User: The target is an Lrp/AsnC family transcriptional regulator from Thermoprotei.

Target sequence: MVDEKDLKILKILASNSRIPLTHLAHELRITDVAIKKRIKRLEEDGVIIRYTIVVDPEKIGYNSVAWIGINVEPGKIIAVAKKVSELSNVIFVALASGDHEVVAEVWARNNNELAKIIEAIGKIDGVTGVYPSIVLDIIKHRTGLPE

Starting minibinder sequence: SEEEYFEQFMKDLREILNKYPELNKEKIEGYVEHYIRKALRFLKAGKLKSKKEAFDELKEILMMQGIKEEDADKVVEFAKKLFSQVEKLQ

Here is the predicted structure of the unmutated complex.
Amino acid sequence: MVDEKDLKILKILASNSRIPLTHLAHELRITDVAIKKRIKRLEEDGVIIRYTIVVDPEKIGYNSVAWIGINVEPGKIIAVAKKVSELSNVIFVALASGDHEVVAEVWARNNNELAKIIEAIGKIDGVTGVYPSIVLDIIKHRTGLPE
Amino acid sequence: SEEEYFEQFMKDLREILNKYPELNKEKIEGYVEHYIRKALRFLKAGKLKSKKEAFDELKEILMMQGIKEEDADKVVEFAKKLFSQVEKLQ
């Protein structure tokens, strides 16, 4: 279980993970040693899964970003999700309920490559429909925790 | 009626999930409800290619969430009963 100080650490790191530990310790009014201990435990317990960066896909050559809804016949959902996750252009895959059993985010260099990726997904055994949503703009990135 | 049979399945699922206070029962219940309703729609439309594969996948979903194999097998047996009951209404 995370405590209140752990939650404060997570919220600060989620918005700025490059914050010096001394600043983080000052914010929480505890020692640098205590901050390091808490962060290590959060990592070991799998509360912090990884450290990564948020990148603008267009600035590194990915001009066709899509969120893909994938309908899958019962009995094939896990296998389809695994196959989709193995595509290098796919940066996110989840099992979900609602209109689509598998949801994915694809970064393609252009619309022609995107169309080929969508076609490849549609050929996976068990896929009953593929519903791409072309991303025009990302208004808010995943760069924080809810309050 | 089909809804009565479905509600009995959901009741039996909840009884199994109550054995697991550490799990997110709301998430698991909601997902399994969606899964079973879709599989039943495929069954009634004659589009369910393999009941065995659907039940095997349900078992895998439950075990991925931390439900022990013995209890996942029980939920699959509840689902098989539900599917048989619905097939008889056809």

Model: Every structure and outcome here comes from computational prediction, not measurement.

User: What happens when the binder takes Ala39Gly, Ala54Phe and Leu89Ser together?

Model: Predicted binding is about the same, so the starting design remains the incumbent. Ala39 in helix 2 and Ala54 in helix 3 both rest against the target's Pro74. Gly39 gives up that contact, Phe54 keeps it, and position 89 in helix 4 makes no lasting contact either way. The binder's Tyr35 also loses its hydrogen bond to the target's Gly75 backbone, and the binder's His34 and Phe42 lose some packing. The contacts do not explain why these losses cost so little.

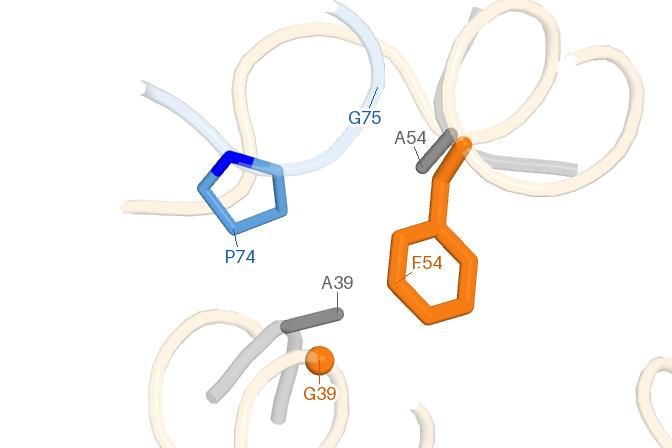
Ala54Phe and Ala39Gly near target Pro74 and Gly75, with old side chains in gray, new ones in orange and target residues in blue. Throughout, dashed lines are the polar contacts of just the one model drawn; the description keeps to bonds found in a majority of the models.

User: What about His34Tyr, in helix 2?

Model: This candidate is predicted to bind more tightly and becomes the incumbent. His34 lies against the target's Ser97 and Gly98 and hydrogen bonds to its Glu101. Tyrosine keeps all of that, adds packing against Glu101 and forms a hydrogen bond to the Gly98 backbone. The longer aromatic side chain probably covers this loop better while still offering a polar tip.

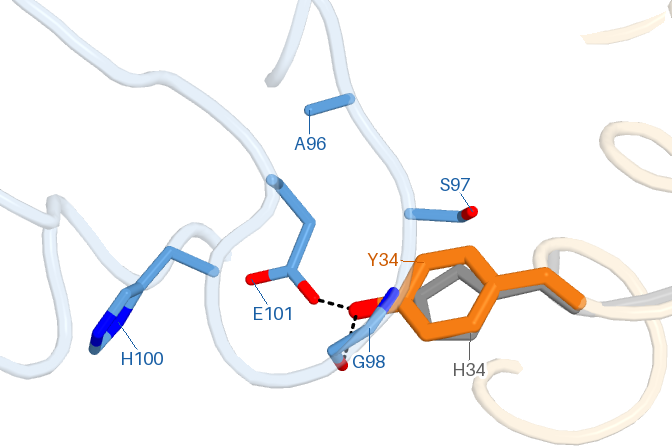
His34Tyr beside target Ser97, Gly98 and Glu101.

User: With Tyr34 in place, what does Lys19Leu do?

Model: It leaves predicted binding essentially unchanged and is not kept. Position 19 is in helix 1, where neither lysine nor leucine is in steady contact with the target.

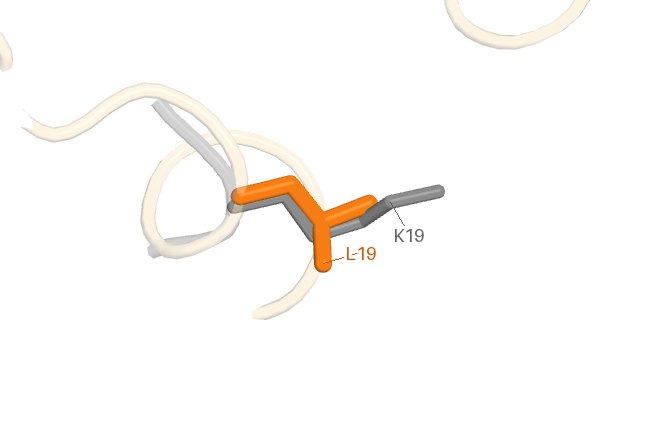
Lys19Leu, with no target residue near enough to draw.

User: How does the combination of Tyr31Phe, Phe42Trp and Glu57Asp fare?

Model: It is predicted to bind far more weakly, and the incumbent stays. In helix 2, Phe31 touches the target's Ala96 and Ser97 just as tyrosine does, while Trp42 adds target Thr128 to phenylalanine's contacts with Glu73 and Pro74. In helix 3, Glu57 hydrogen bonds to the target backbone at Gly75, Ile77 and Ile78. The shorter Asp57 bonds at Lys76 and Ile77 instead, and the binder's Met64 comes away from Ile78. That rearrangement could be costly, but this candidate cannot separate the three edits.

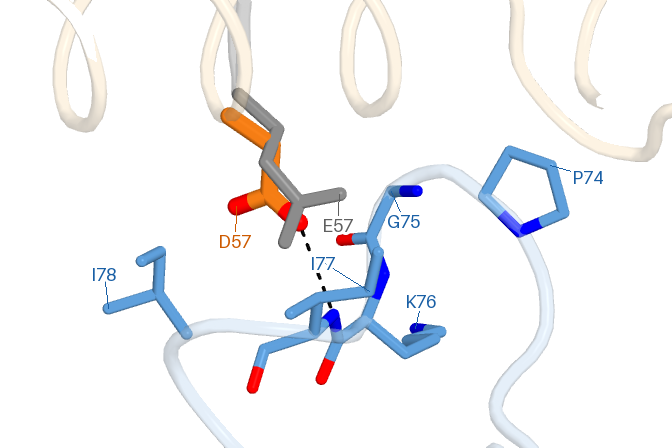
Glu57Asp beside the target stretch from Pro74 to Ile78.

User: And Tyr31Ala alone?

Model: The prediction is much weaker binding, so Tyr31 stays. Its ring lies on the target's Ala96 and Ser97, a surface that alanine's methyl group is probably too small to cover. The candidate cannot be placed reliably on the target, leaving its new contacts unknown.

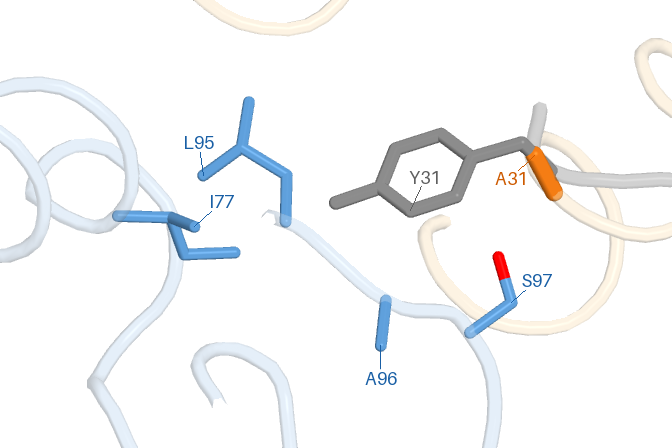
Tyr31Ala near target Ile77, Leu95, Ala96 and Ser97.

User: What is the effect of Tyr35Glu, one turn along helix 2?

Model: This candidate is also predicted to bind far more weakly and is dropped. Tyr35 packs against the target's Ile77 and hydrogen bonds to its Gly75 backbone. No trustworthy bound arrangement emerges with glutamate, which plausibly reflects the loss of both the ring and the hydroxyl, plus a new charge beside a hydrophobic residue.

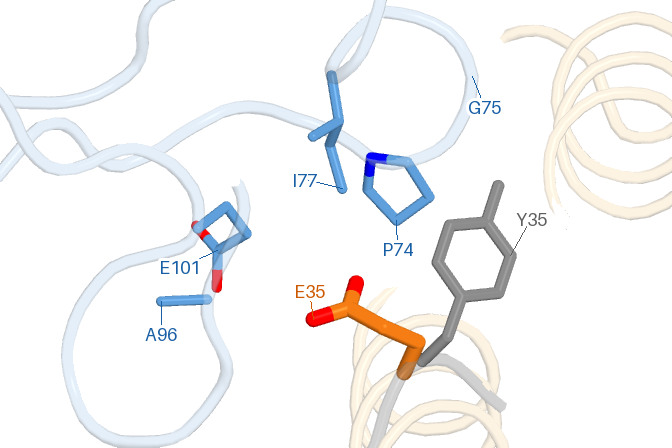
Tyr35Glu laid onto the earlier design's pose, near target Pro74, Gly75 and Ile77.

User: Suppose the edits are Tyr31Phe, Lys38Arg and Lys49Leu.

Model: Together they weaken predicted binding, and none is carried forward. Phe31 keeps contact with the target's Ala96 but loses Ser97. In helix 2, Arg38 preserves lysine's salt bridge to target Glu101 and trades packing on Pro74 for a hydrogen bond to the Val72 backbone. Leu49, in a binder loop, still touches target Glu73 but cannot form the salt bridge that Lys49 makes there. Any of these losses might contribute.

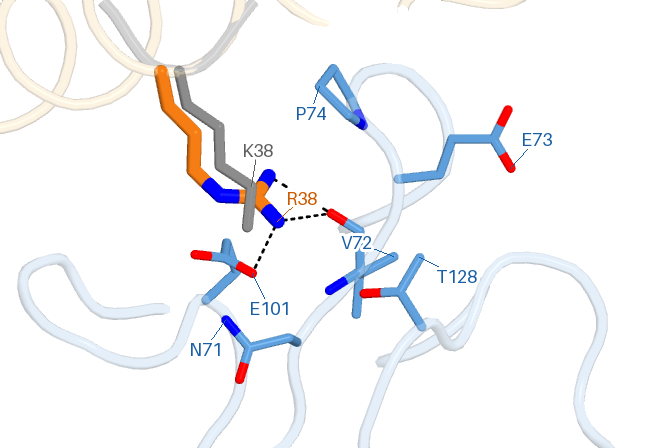
Lys38Arg among target Val72, Glu73, Pro74 and Glu101.

User: What comes of Lys19Leu, Phe42Trp and Ile67Val?

Model: The binder is predicted to bind more tightly, so all three join Tyr34 in the incumbent. Trp42 keeps phenylalanine's contacts with the target's Glu73 and Pro74, and its larger ring reaches Thr128. Position 19 and loop position 67 have no steady target contact before or after. Elsewhere, binder Lys38 gains a hydrogen bond to the target's Val72 backbone, binder Glu57 gains packing on target Lys76, and binder Lys49 loses packing on target Glu73. Since Lys19Leu alone is neutral, tryptophan is the likeliest contributor, though its effect is not separated from that of Ile67Val.

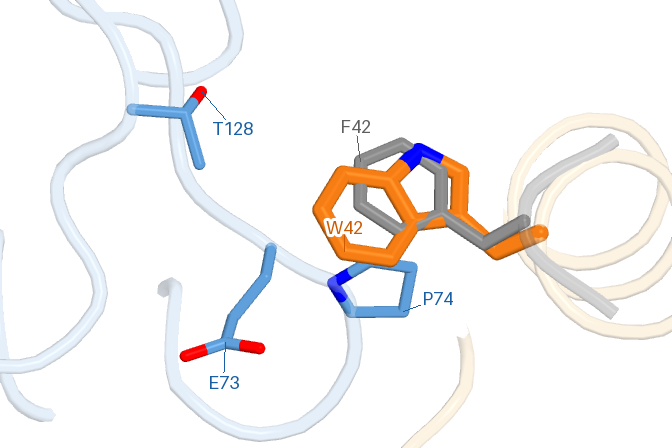
Phe42Trp beside target Glu73, Pro74 and Thr128.

User: How does Glu57Met compare with that incumbent?

Model: It is predicted to bind much more weakly and is discarded. Glu57 hydrogen bonds to the target backbone from Gly75 through Ile78, where a loop runs into a helix. Methionine still packs against Gly75, Ile77 and Ile78 but makes none of those bonds. Backbone NH groups at the start of a helix often favor a carboxylate, which likely explains why packing is no substitute.

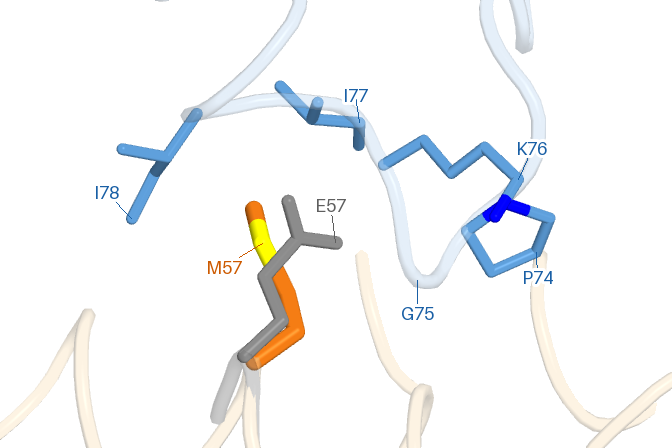
Glu57Met next to target Gly75, Lys76, Ile77 and Ile78.

User: What does Ile61Val do in helix 3?

Model: Predicted binding weakens, so Ile61 stays. Both side chains only graze the target's Ile78, and the contacts offer no clear explanation.

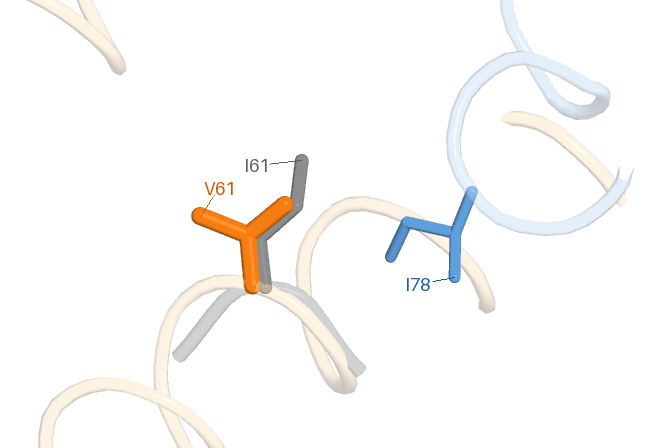
Ile61Val near target Ile78.

User: And Tyr35His with Glu53Tyr and Glu60Arg?

Model: This candidate is predicted to bind far more weakly, leaving the incumbent in place. Its position on the target is too uncertain to read contacts from. In the incumbent, Tyr35 touches target Pro74 and Ile77 and bonds to the Gly75 backbone. In helix 3, Glu53 brushes target Gly75 and Lys76, while Glu60 touches target Ile78 and forms a salt bridge with Lys82. Histidine may lack tyrosine's reach, and arginine may repel Lys82, but neither effect is isolated.

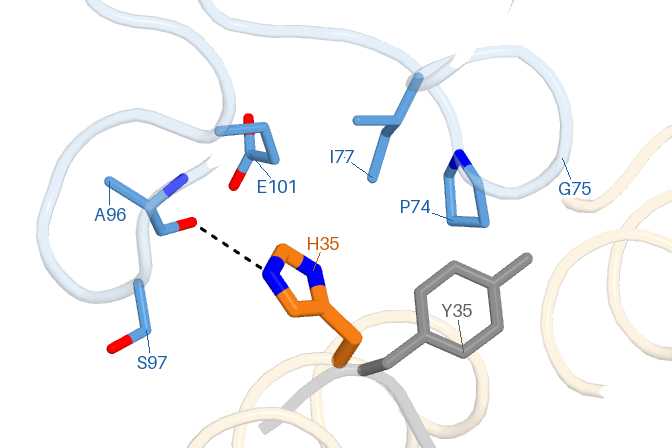
Tyr35His near target Pro74, Gly75 and Ile77.

User: What about Ala54Pro?

Model: Weaker binding is predicted, and alanine is retained. Ala54 only skims the target's Gly75, whereas proline packs against both Pro74 and Gly75. However, the binder's loop residue Leu48 loses contact with Pro74, and its Glu53 ends up near the like charge of target Glu73. Proline also lacks the backbone NH used in helical hydrogen bonding, so a local shift in helix 3 may outweigh the added packing.

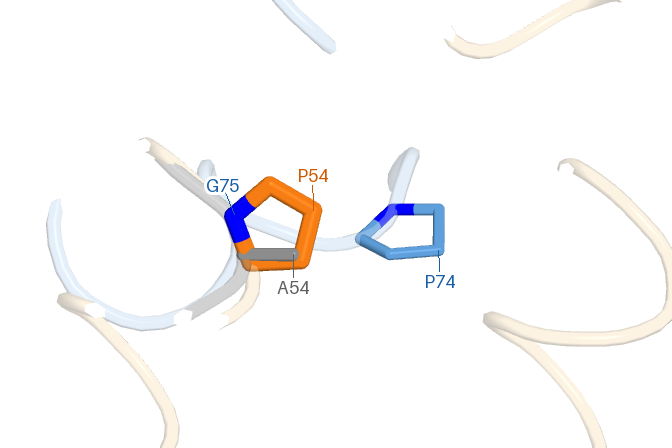
Ala54Pro beside target Pro74 and Gly75.

User: How does Glu60Val turn out?

Model: The candidate is predicted to bind about as tightly as the incumbent, which stays. Valine keeps the contact with target Ile78 and gives up the salt bridge to Lys82. This suggests that the bridge adds little, or that hydrophobic packing makes up for it.

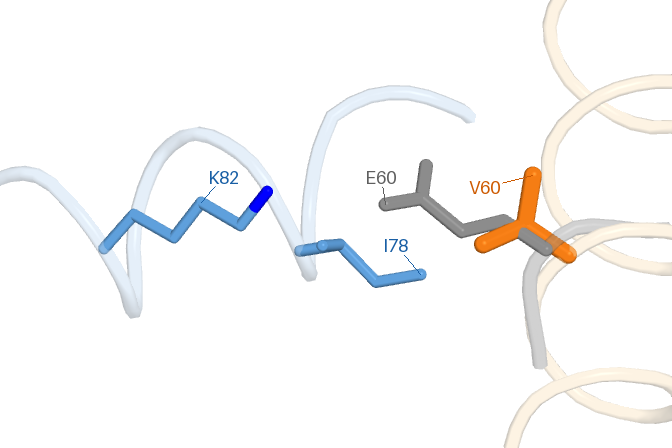
Glu60Val beside target Ile78 and Lys82.

User: What does Glu57Asp do by itself?

Model: With this edit the binder is predicted to bind more weakly, so Glu57 remains. Aspartate keeps hydrogen bonds to the target backbone at Gly75, Lys76 and Ile77, but loses the one at Ile78 and the packing on Lys76 and Ile77. Binder Glu53 gains contact with Gly75, while binder Tyr35 loses its bond to that residue and binder Met64 leaves Ile78. A carboxylate on a side chain one carbon shorter seems to reach the loop only by unsettling its neighbors.

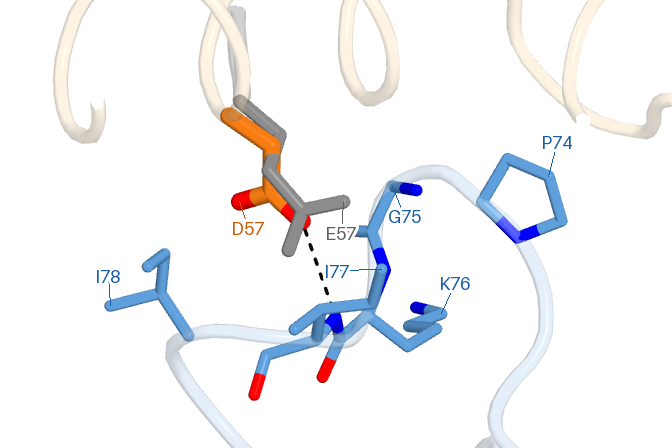
Glu57Asp alongside target residues Pro74 through Ile78.

User: What happens with Tyr35Phe?

Model: Predicted binding becomes far weaker, and the edit is rejected. Phenylalanine still touches the target's Ile77, but the Pro74 contact and the hydrogen bond to the Gly75 backbone disappear. Only a hydroxyl distinguishes the two side chains, so that group appears to be an important anchor.

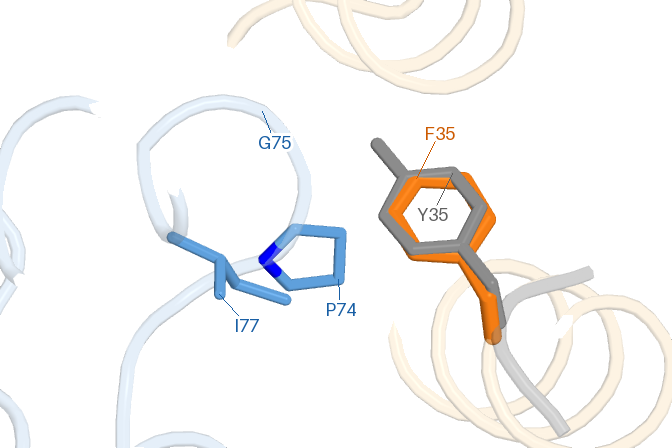
Tyr35Phe beside target Pro74, Gly75 and Ile77.

User: And the combination of Lys49Val, Glu53Leu and Ala54His?

Model: It is predicted to bind much more weakly, so the incumbent holds. Val49 loses lysine's faint contact with target Glu73. Where the old residues make only glancing contacts, Leu53 packs against target Gly75 and Lys76, and His54 against Pro74. Meanwhile, binder Tyr35 loses its hydrogen bond to Gly75. Crowding at the loop is a possible cause, but no single edit can be blamed, and the first candidate loses that same bond with no net cost.

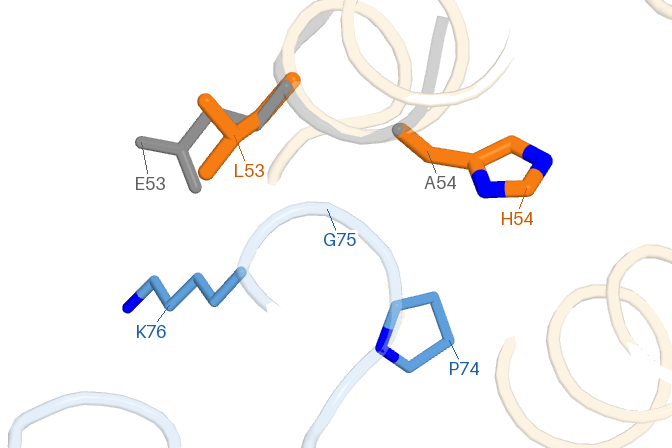
Glu53Leu and Ala54His near target Pro74, Gly75 and Lys76.

User: What is the result of Glu53Ser?

Model: There is no real change in predicted binding, and Glu53 is kept. Glutamate lightly touches the target's Gly75 and Lys76, and serine just Gly75, consistent with a position at the rim of the interface.

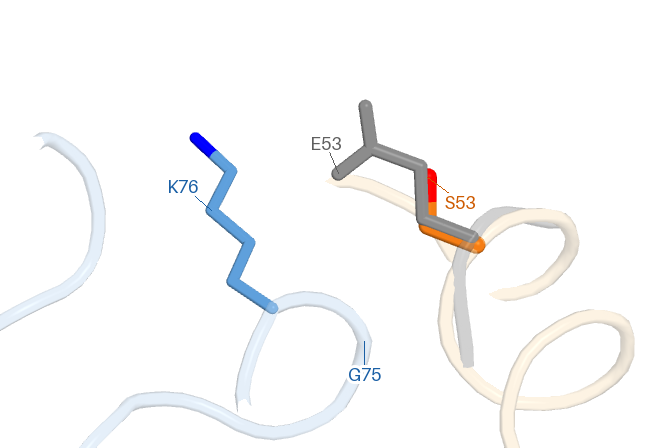
Glu53Ser near target Gly75 and Lys76.

User: How about Arg41Glu, in helix 2?

Model: This candidate is predicted to bind more tightly and takes over as the incumbent. Neither arginine nor glutamate makes steady contact with the target. The binder's Lys38 actually loses its hydrogen bond to the target's Val72 backbone and its packing on Pro74 and Glu101, so the contacts do not account for the gain. The charge reversal may act indirectly.

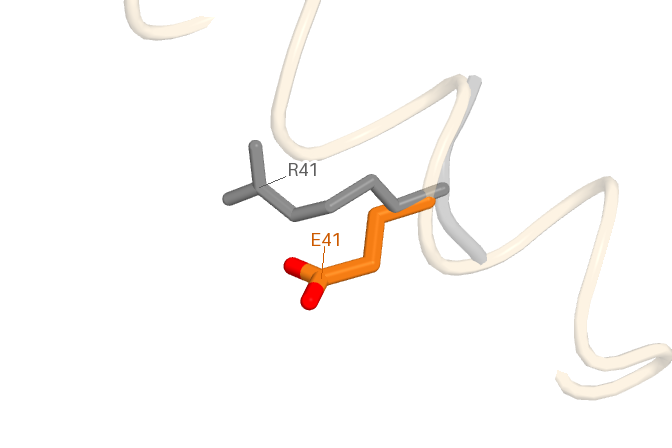
Arg41Glu, with no target residue close enough to show.

User: Which design is best overall?

Model: The current incumbent, carrying Lys19Leu, His34Tyr, Arg41Glu, Phe42Trp and Ile67Val. It is predicted to bind far more tightly than the starting design, with a confidently modelled interface.

Its sequence is: SEEEYFEQFMKDLREILNLYPELNKEKIEGYVEYYIRKALEWLKAGKLKSKKEAFDELKEILMMQGVKEEDADKVVEFAKKLFSQVEKLQ

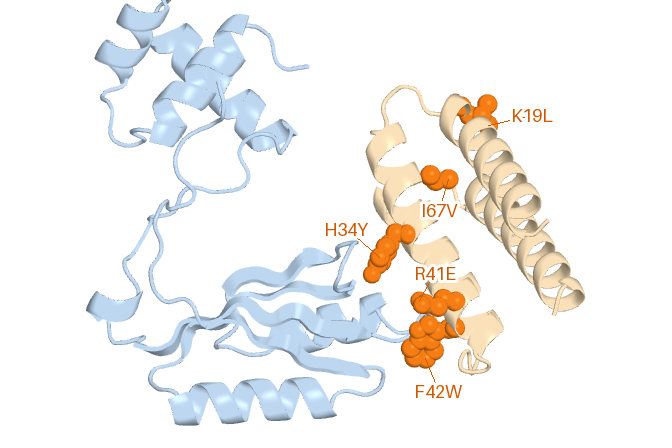
The whole final complex, with the target in pale blue, the binder in pale orange and side chains that differ from the start as orange spheres.

User: What does this target want from a binder?

Model: The predictions favor well-placed hydrogen bonds to the target backbone from Gly75 to Ile78, surrounded by packing. On the binder, that means tyrosine at 35, hydroxyl included, and glutamate at 57, where both the carboxylate and the length seem to matter. They also favor tyrosine at 31 over target Ala96, and tyrosine at 34 against target Ser97, Gly98 and Glu101. Tryptophan at 42 spans target Glu73, Pro74 and Thr128, although its support comes only from combined edits.

The binder's Ala39 and Leu48 complete the packing on Pro74, and its Glu60 and Met64 cover Ile78. Isoleucine is preferred to valine at 61, and glutamate to arginine at 41, for reasons the contacts leave open. The rim is more forgiving, tolerating serine at 53 or valine at 60.

The predictions argue against removing the ring at 31, replacing Tyr35, shortening Glu57 or making it hydrophobic, and putting proline at 54. Extra packing on the target's Pro74 and Gly75 is not enough to tighten predicted binding when existing contacts are lost along with it.